Fitting a helical minibinder to human Mucin-6

A lysine stood out at the binding site on human Mucin-6 (MUC6), its long, charged side chain set among strands rich in valine and other nonpolar residues. An 89-residue minibinder was varied against this surface. Every structure and outcome described here was computed rather than measured.

Target sequence: GHCSLEGGSFVTTFDARPYRFHGTCTYILLQSPQLPEDGALMAVYDKSGVSHSETSLVAVVYLSRQDKIVISQDEVVTNNGEAKWLPYKTRNITVFRQTSTHLQMATSFGLELVVQLRPIFQAYVTVGPQFRGQTRGLCGNFNGDTTDDFTTSMGIAEGTASLFVDSWRAGNCPAALERETDPCS

Starting binder: DTLRKLARTLYWLAVVLMWEAERAFEAGNFEEAFRLAEEAGELIEYAIKLAEEAIKEGDTDPETEELLKEAEKLAKEVERFIAKVAEEL

Structure prediction before any mutation:
Amino acid sequence: GHCSLEGGSFVTTFDARPYRFHGTCTYILLQSPQLPEDGALMAVYDKSGVSHSETSLVAVVYLSRQDKIVISQDEVVTNNGEAKWLPYKTRNITVFRQTSTHLQMATSFGLELVVQLRPIFQAYVTVGPQFRGQTRGLCGNFNGDTTDDFTTSMGIAEGTASLFVDSWRAGNCPAALERETDPCS
Amino acid sequence: DTLRKLARTLYWLAVVLMWEAERAFEAGNFEEAFRLAEEAGELIEYAIKLAEEAIKEGDTDPETEELLKEAEKLAKEVERFIAKVAEEL
């Protein structure tokens, strides 16, 4: 399954359902029982242009009980708050520079993340077949049916991307977002 | 510039950890909520120190000052949350 986070907040789910949203928060991309140690993949979005409605991806976070990996648009990679030189390896995760413009996080548990650093910060999430029907978040539920990919964190299938995306916020649109206007999805 | 970038990364992680701490609190897992919030607090204090050092070393990017203000605001929120959790322990 493939999920992509591209350009001006465009997402394509594991079931190939495309949508766009405008938000300046942290969002849950992927939760699944197939991720060890209560793992979750998250995305951070911030304002990206002169228009108040333009937002873009600024970081991807992999969070578990053991590892808290951040990959930022500024090419900073940390684990548990400490900056790391690449290639960086834990028991189950390797982060390395794939090309001059791309980083890859490879895992032993069927999650792969490729991050494009330039010209635009973008992310590509790949999951193995064991994840089928067992994902939640902005990347959808991976059940082969696009009609319920907008399932909220409460389990309600929505018809619009905005309600779906708002339900997957991981945090109060924090004070970091107040420099413009009251931040929300 | 390097200090600001690291500070920003730590700030984002602290935000995520506070979200996890709030979920743990809502589930009645008060020891886990406390642990996560303390970790978030440590990260945000470090982010504040890095941002302050960046300014001291001559970083004039307005994003650095904005990050410092946001980090200080989050630090106060974390302190309040820790106090709330401690009442449940």

At the start, the binder's first helix supplied most of the interface. Its Trp12 lay on target Val44, Val58 and Ala59, its Trp19 on Ile28, Met42, Ala170 and Gly171, and its Arg8 formed a salt bridge with Asp74. Binder Leu13, Leu17 and Glu39 gathered around the target's lysine, Lys68.

The first design combined T9V and Y11W in helix 1. Thr9 had rested on target Val70, Val76 and Thr78, while Tyr11 grazed Pro174. The result was a large predicted gain, and this became the current lead. Val9 kept the same partners, and Trp11 found no lasting one. Exchanging a hydroxyl for a methyl probably suited the largely nonpolar patch without adding bulk, although this design could not separate the two substitutions.

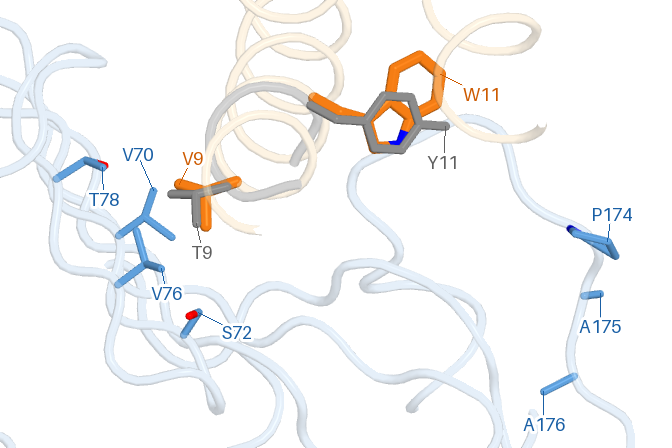
T9V and Y11W, with old side chains gray, new ones orange and target residues blue, including Val70, Val76, Thr78 and Pro174. These views use one predicted model apiece and draw its polar contacts as dashes; the discussion ignores those that don't recur across predictions.

Next came W11Y with V16M. Trp11 had no regular partner, whereas Val16, further along helix 1, sat against target Thr26 and Met42. The calculation strongly disfavored the pair, and it was dropped. Met16 additionally reached target Val61 and Leu63, but binder Glu20 lost contact with Leu63. The longer, more flexible methionine may have crowded a space that valine already filled.

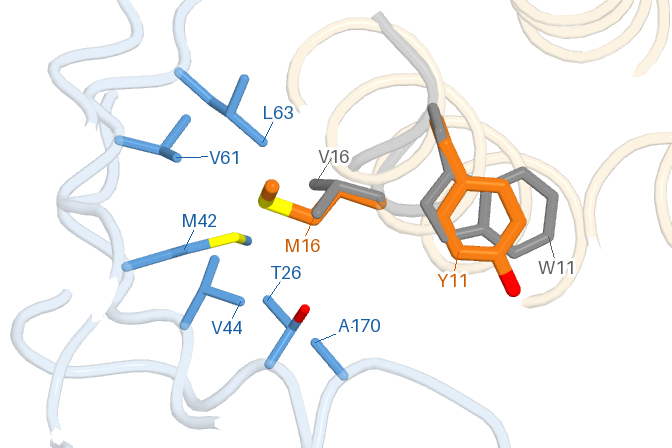
V16M and W11Y, with target residues including Thr26, Met42, Val61 and Leu63.

L6I altered a helix 1 leucine that lightly brushed target Val76, Thr78 and Ala83. It was predicted to destabilize the complex, so leucine stayed. Ile6 settled against Ala83 alone; elsewhere, binder Trp19 gained target Arg169 and Glu20 lost Leu63. Branching next to the backbone may have fitted this helical position less well, at least in these surroundings.

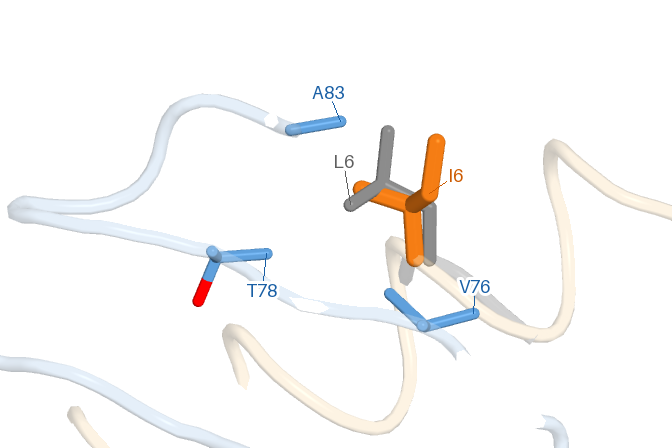
L6I beside target Val76, Thr78 and Ala83.

V9L was then paired with W11Y. Val9 had been nestled among target Val70, Val76 and Thr78, with Trp11 off the interface. A large predicted loss left the current lead unchanged. Leu9 kept Val70 and reached Ser72 but gave up Val76 and Thr78. Threonine and valine had both held the original partners, suggesting that the patch suited a short, beta-branched side chain.

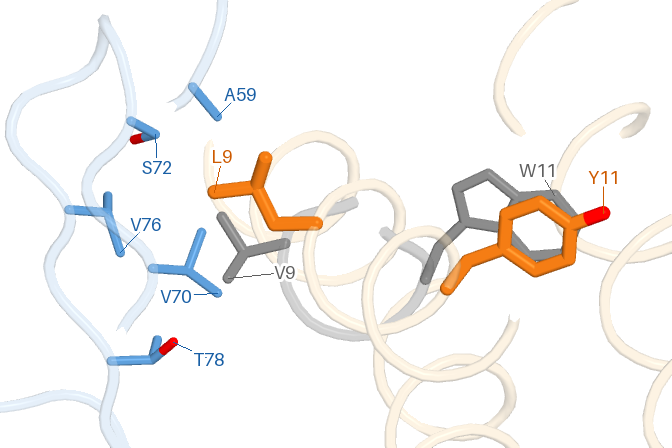
V9L and W11Y, with target Ala59, Val70, Ser72, Val76 and Thr78.

Another design joined W11Y to E77Q in helix 3, changing two residues without steady target contacts. The pair was predicted to be tolerated, with no real gain, and was not kept. Neither replacement engaged the target. Unless the effects cancelled, position 11 mattered little, which pointed to positions 9 and 16 as the likelier sources of the earlier large changes.

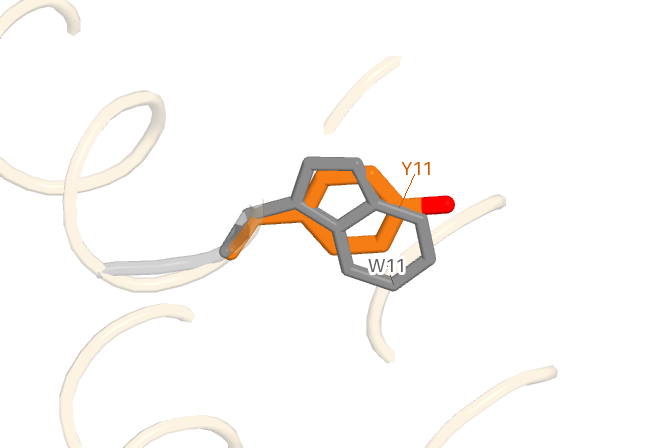
W11Y, with no target residue near enough to draw.

A24Y enlarged an alanine late in helix 1 that had no consistent partner on the target. It was slightly favored by the calculation and became the current lead. Tyr24 just reached target Asp38 and Arg65, perhaps extending the edge of the interface. Possible costs came with it: binder Arg35 approached the similarly charged target Lys68, and Glu20 left Leu63.

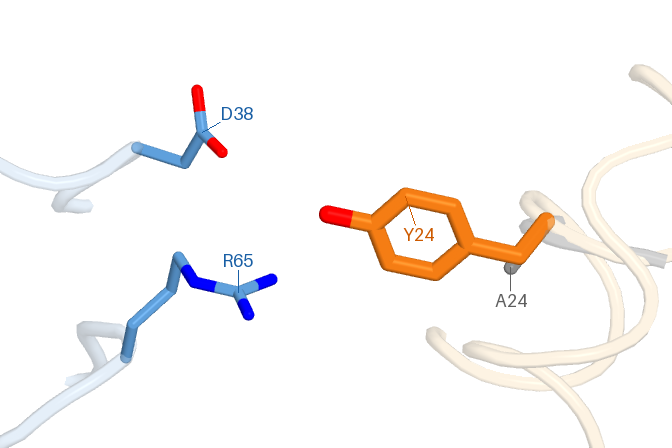
A24Y beside target Asp38 and Arg65.

W11Y, Y24A and Y46F followed together. Trp11 had been free of the target, Tyr24 had skimmed Asp38 and Arg65, and Tyr46 in helix 2 had grazed target Gly81. The combination was predicted to be damaging and was discarded. None of the replacements held a contact, and binder Glu32 lost its salt bridge to target Arg65. Weaker contact around the rim was a plausible cause, though no single substitution could be blamed.

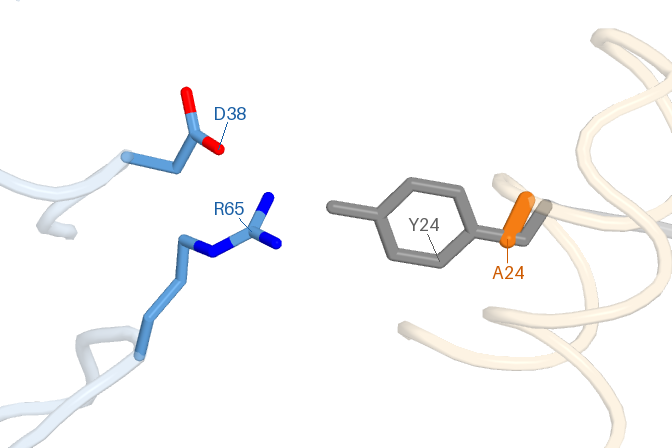
Y24A with target Asp38 and Arg65.

A related design combined W11Y and Y24A with L50R in helix 2. Of the old residues, only Tyr24 had touched the target, lightly, at Asp38 and Arg65. The predicted loss was large, and the current lead stood. The new residues made no stable contacts, and the bridge from binder Glu32 to target Arg65 vanished again. The contacts did not explain the size of the loss; a charge at position 50 may have disturbed the binder's own packing.

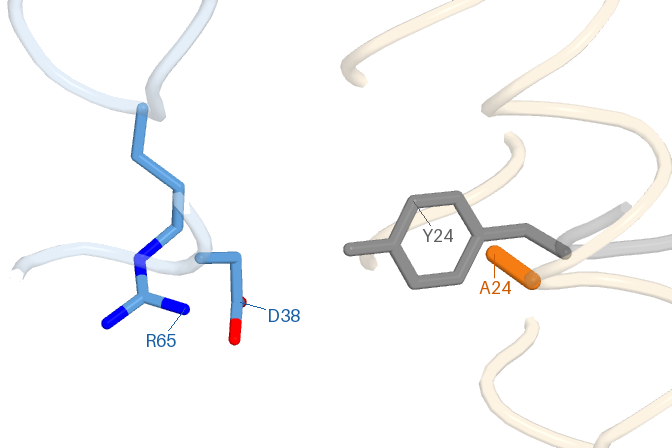
The Y24A site, shown with target Asp38 and Arg65.

W11Y and Y24A were also tried with L13I. Leu13, midway along helix 1, had leaned on target Lys68, with Tyr24 at the rim and Trp11 unengaged. This design was predicted to destabilize the complex greatly and was set aside. Ile13 met target Val70 instead, the binder shifted its position, and its Val16 lost target Thr26. Moving the branch point of so central a residue probably changed how the helix sat, although the accompanying substitutions could have contributed.

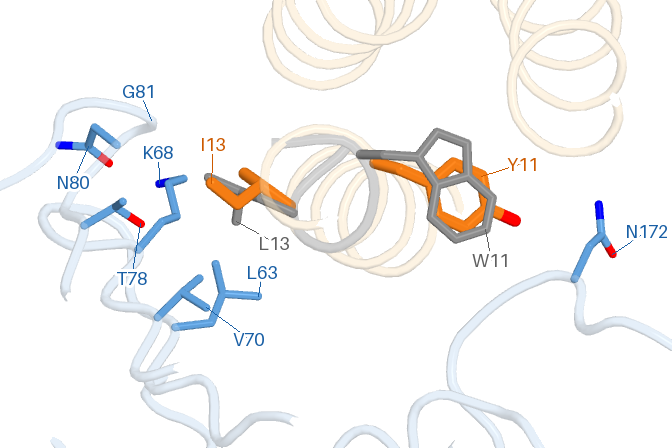
L13I and W11Y, with target residues including Leu63, Lys68 and Val70.

M18L in helix 1 and E70K in helix 3 replaced residues that lacked persistent target contacts. Together they gave a slight predicted gain, and both entered the current lead. Neither Leu18 nor Lys70 engaged the target, so the contacts offered no explanation. An effect within the binder was possible.

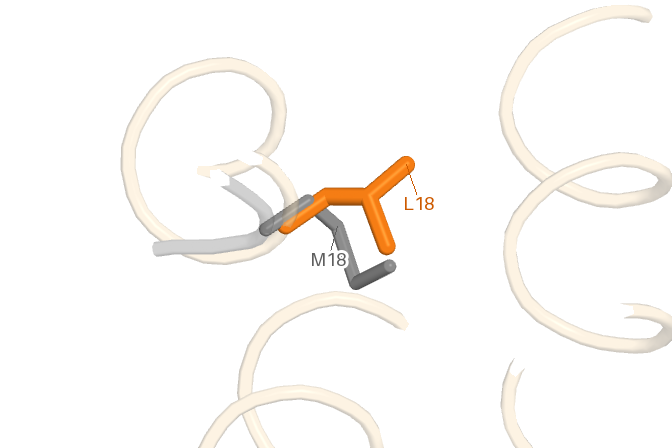
M18L, with no target residue within drawing range.

L6I returned alongside Y46R. Leu6 had been in faint contact with target Val76, Thr78 and Ala83, and Tyr46 with Gly81. The calculation was essentially indifferent, and neither was retained. Ile6 brushed Val76 and Ala83, while Arg46 hydrogen-bonded to the Gly81 backbone. That bond may have offset the isoleucine, or the cost of L6I may have depended on the surrounding sequence.

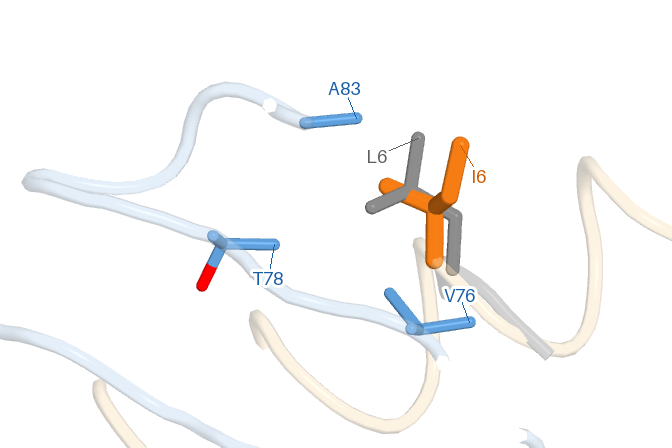
L6I with target Val76, Thr78 and Ala83.

E42K reversed the charge of a helix 2 residue with no regular target partner. It was predicted to be neutral and was not carried forward. Lys42 also stayed clear of the target, which probably explained the tolerance. Binder Trp19 gained packing and a backbone hydrogen bond with target Arg169, without evident benefit.

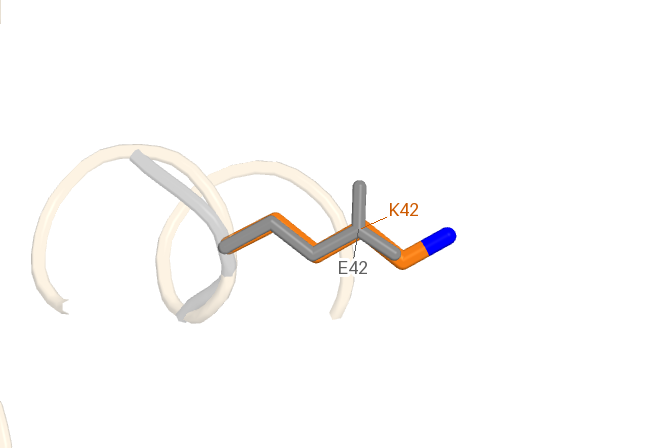
E42K, with no target residue close enough to show.

R8K changed the helix 1 arginine that paired with target Asp74. Predicted binding hardly moved, and arginine remained. Lys8 preserved the salt bridge, suggesting that either positive side chain served. Elsewhere, binder Glu22 and Tyr24 gained hydrogen bonds to target Asn172 and Arg65, respectively, while binder Glu39 lost its salt bridge to Lys68.

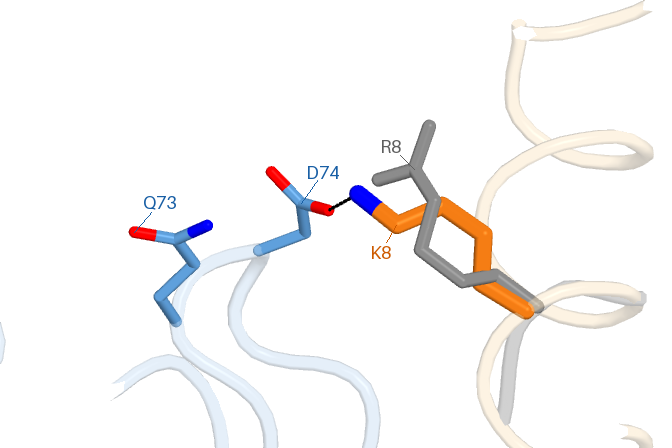
R8K beside target Gln73 and Asp74.

Y46R was tested alone, replacing the tyrosine that grazed target Gly81. It brought neither a predicted gain nor a loss, and the current lead held. Arg46 bonded to the Gly81 backbone and formed a salt bridge with target Glu82. Such polar contacts may only have repaid the cost of shedding water and immobilizing a long side chain.

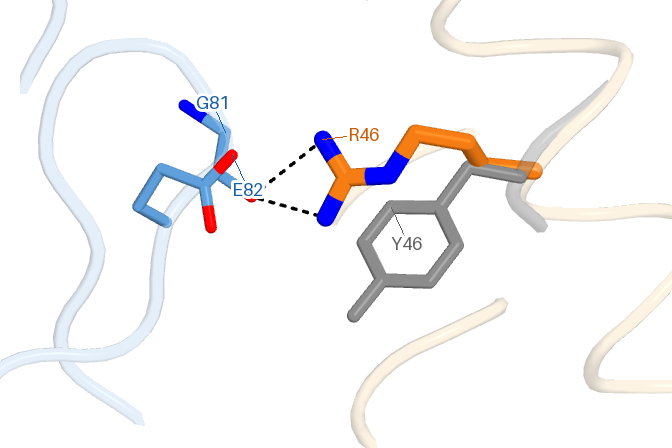
Y46R beside target Gly81 and Glu82.

The best design overall carried T9V, Y11W, M18L, A24Y and E70K. The calculation favored it strongly over the start and modelled its interface with confidence.

Final binder: DTLRKLARVLWWLAVVLLWEAERYFEAGNFEEAFRLAEEAGELIEYAIKLAEEAIKEGDTDPETEELLKKAEKLAKEVERFIAKVAEEL

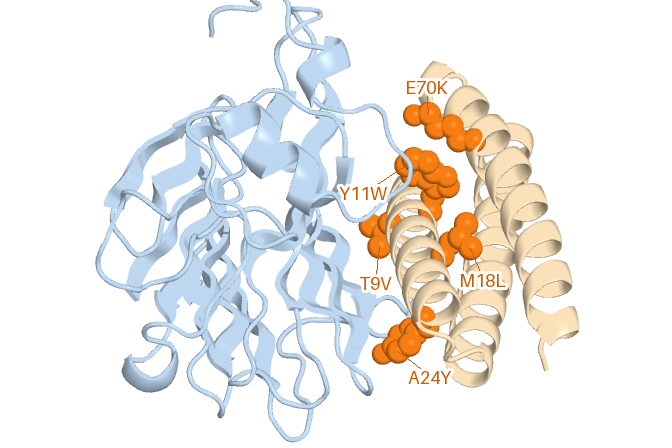
The final complex, with the target pale blue, the binder pale orange and the side chains changed from the start as orange spheres.

The predictions favored an interface carried by helix 1: Val9, Trp12, Leu13, Val16, Leu17 and Trp19 against the target's strands, flanked by a positive residue at position 8 for target Asp74 and by Glu39 of helix 2 for target Lys68. Positions 12, 17, 19 and 39 were never varied, so their roles rested on contacts alone. Shape appeared to count as much as hydrophobicity, with compact valines preferred at 9 and 16, leucine at 13 and, less firmly, at 6, and tyrosine slightly advantageous at 24. Extra polar contacts from position 46 added nothing clear. The changes to avoid, judging from designs with several substitutions, were longer side chains at 9 or 16, isoleucine at 13 and arginine at 50.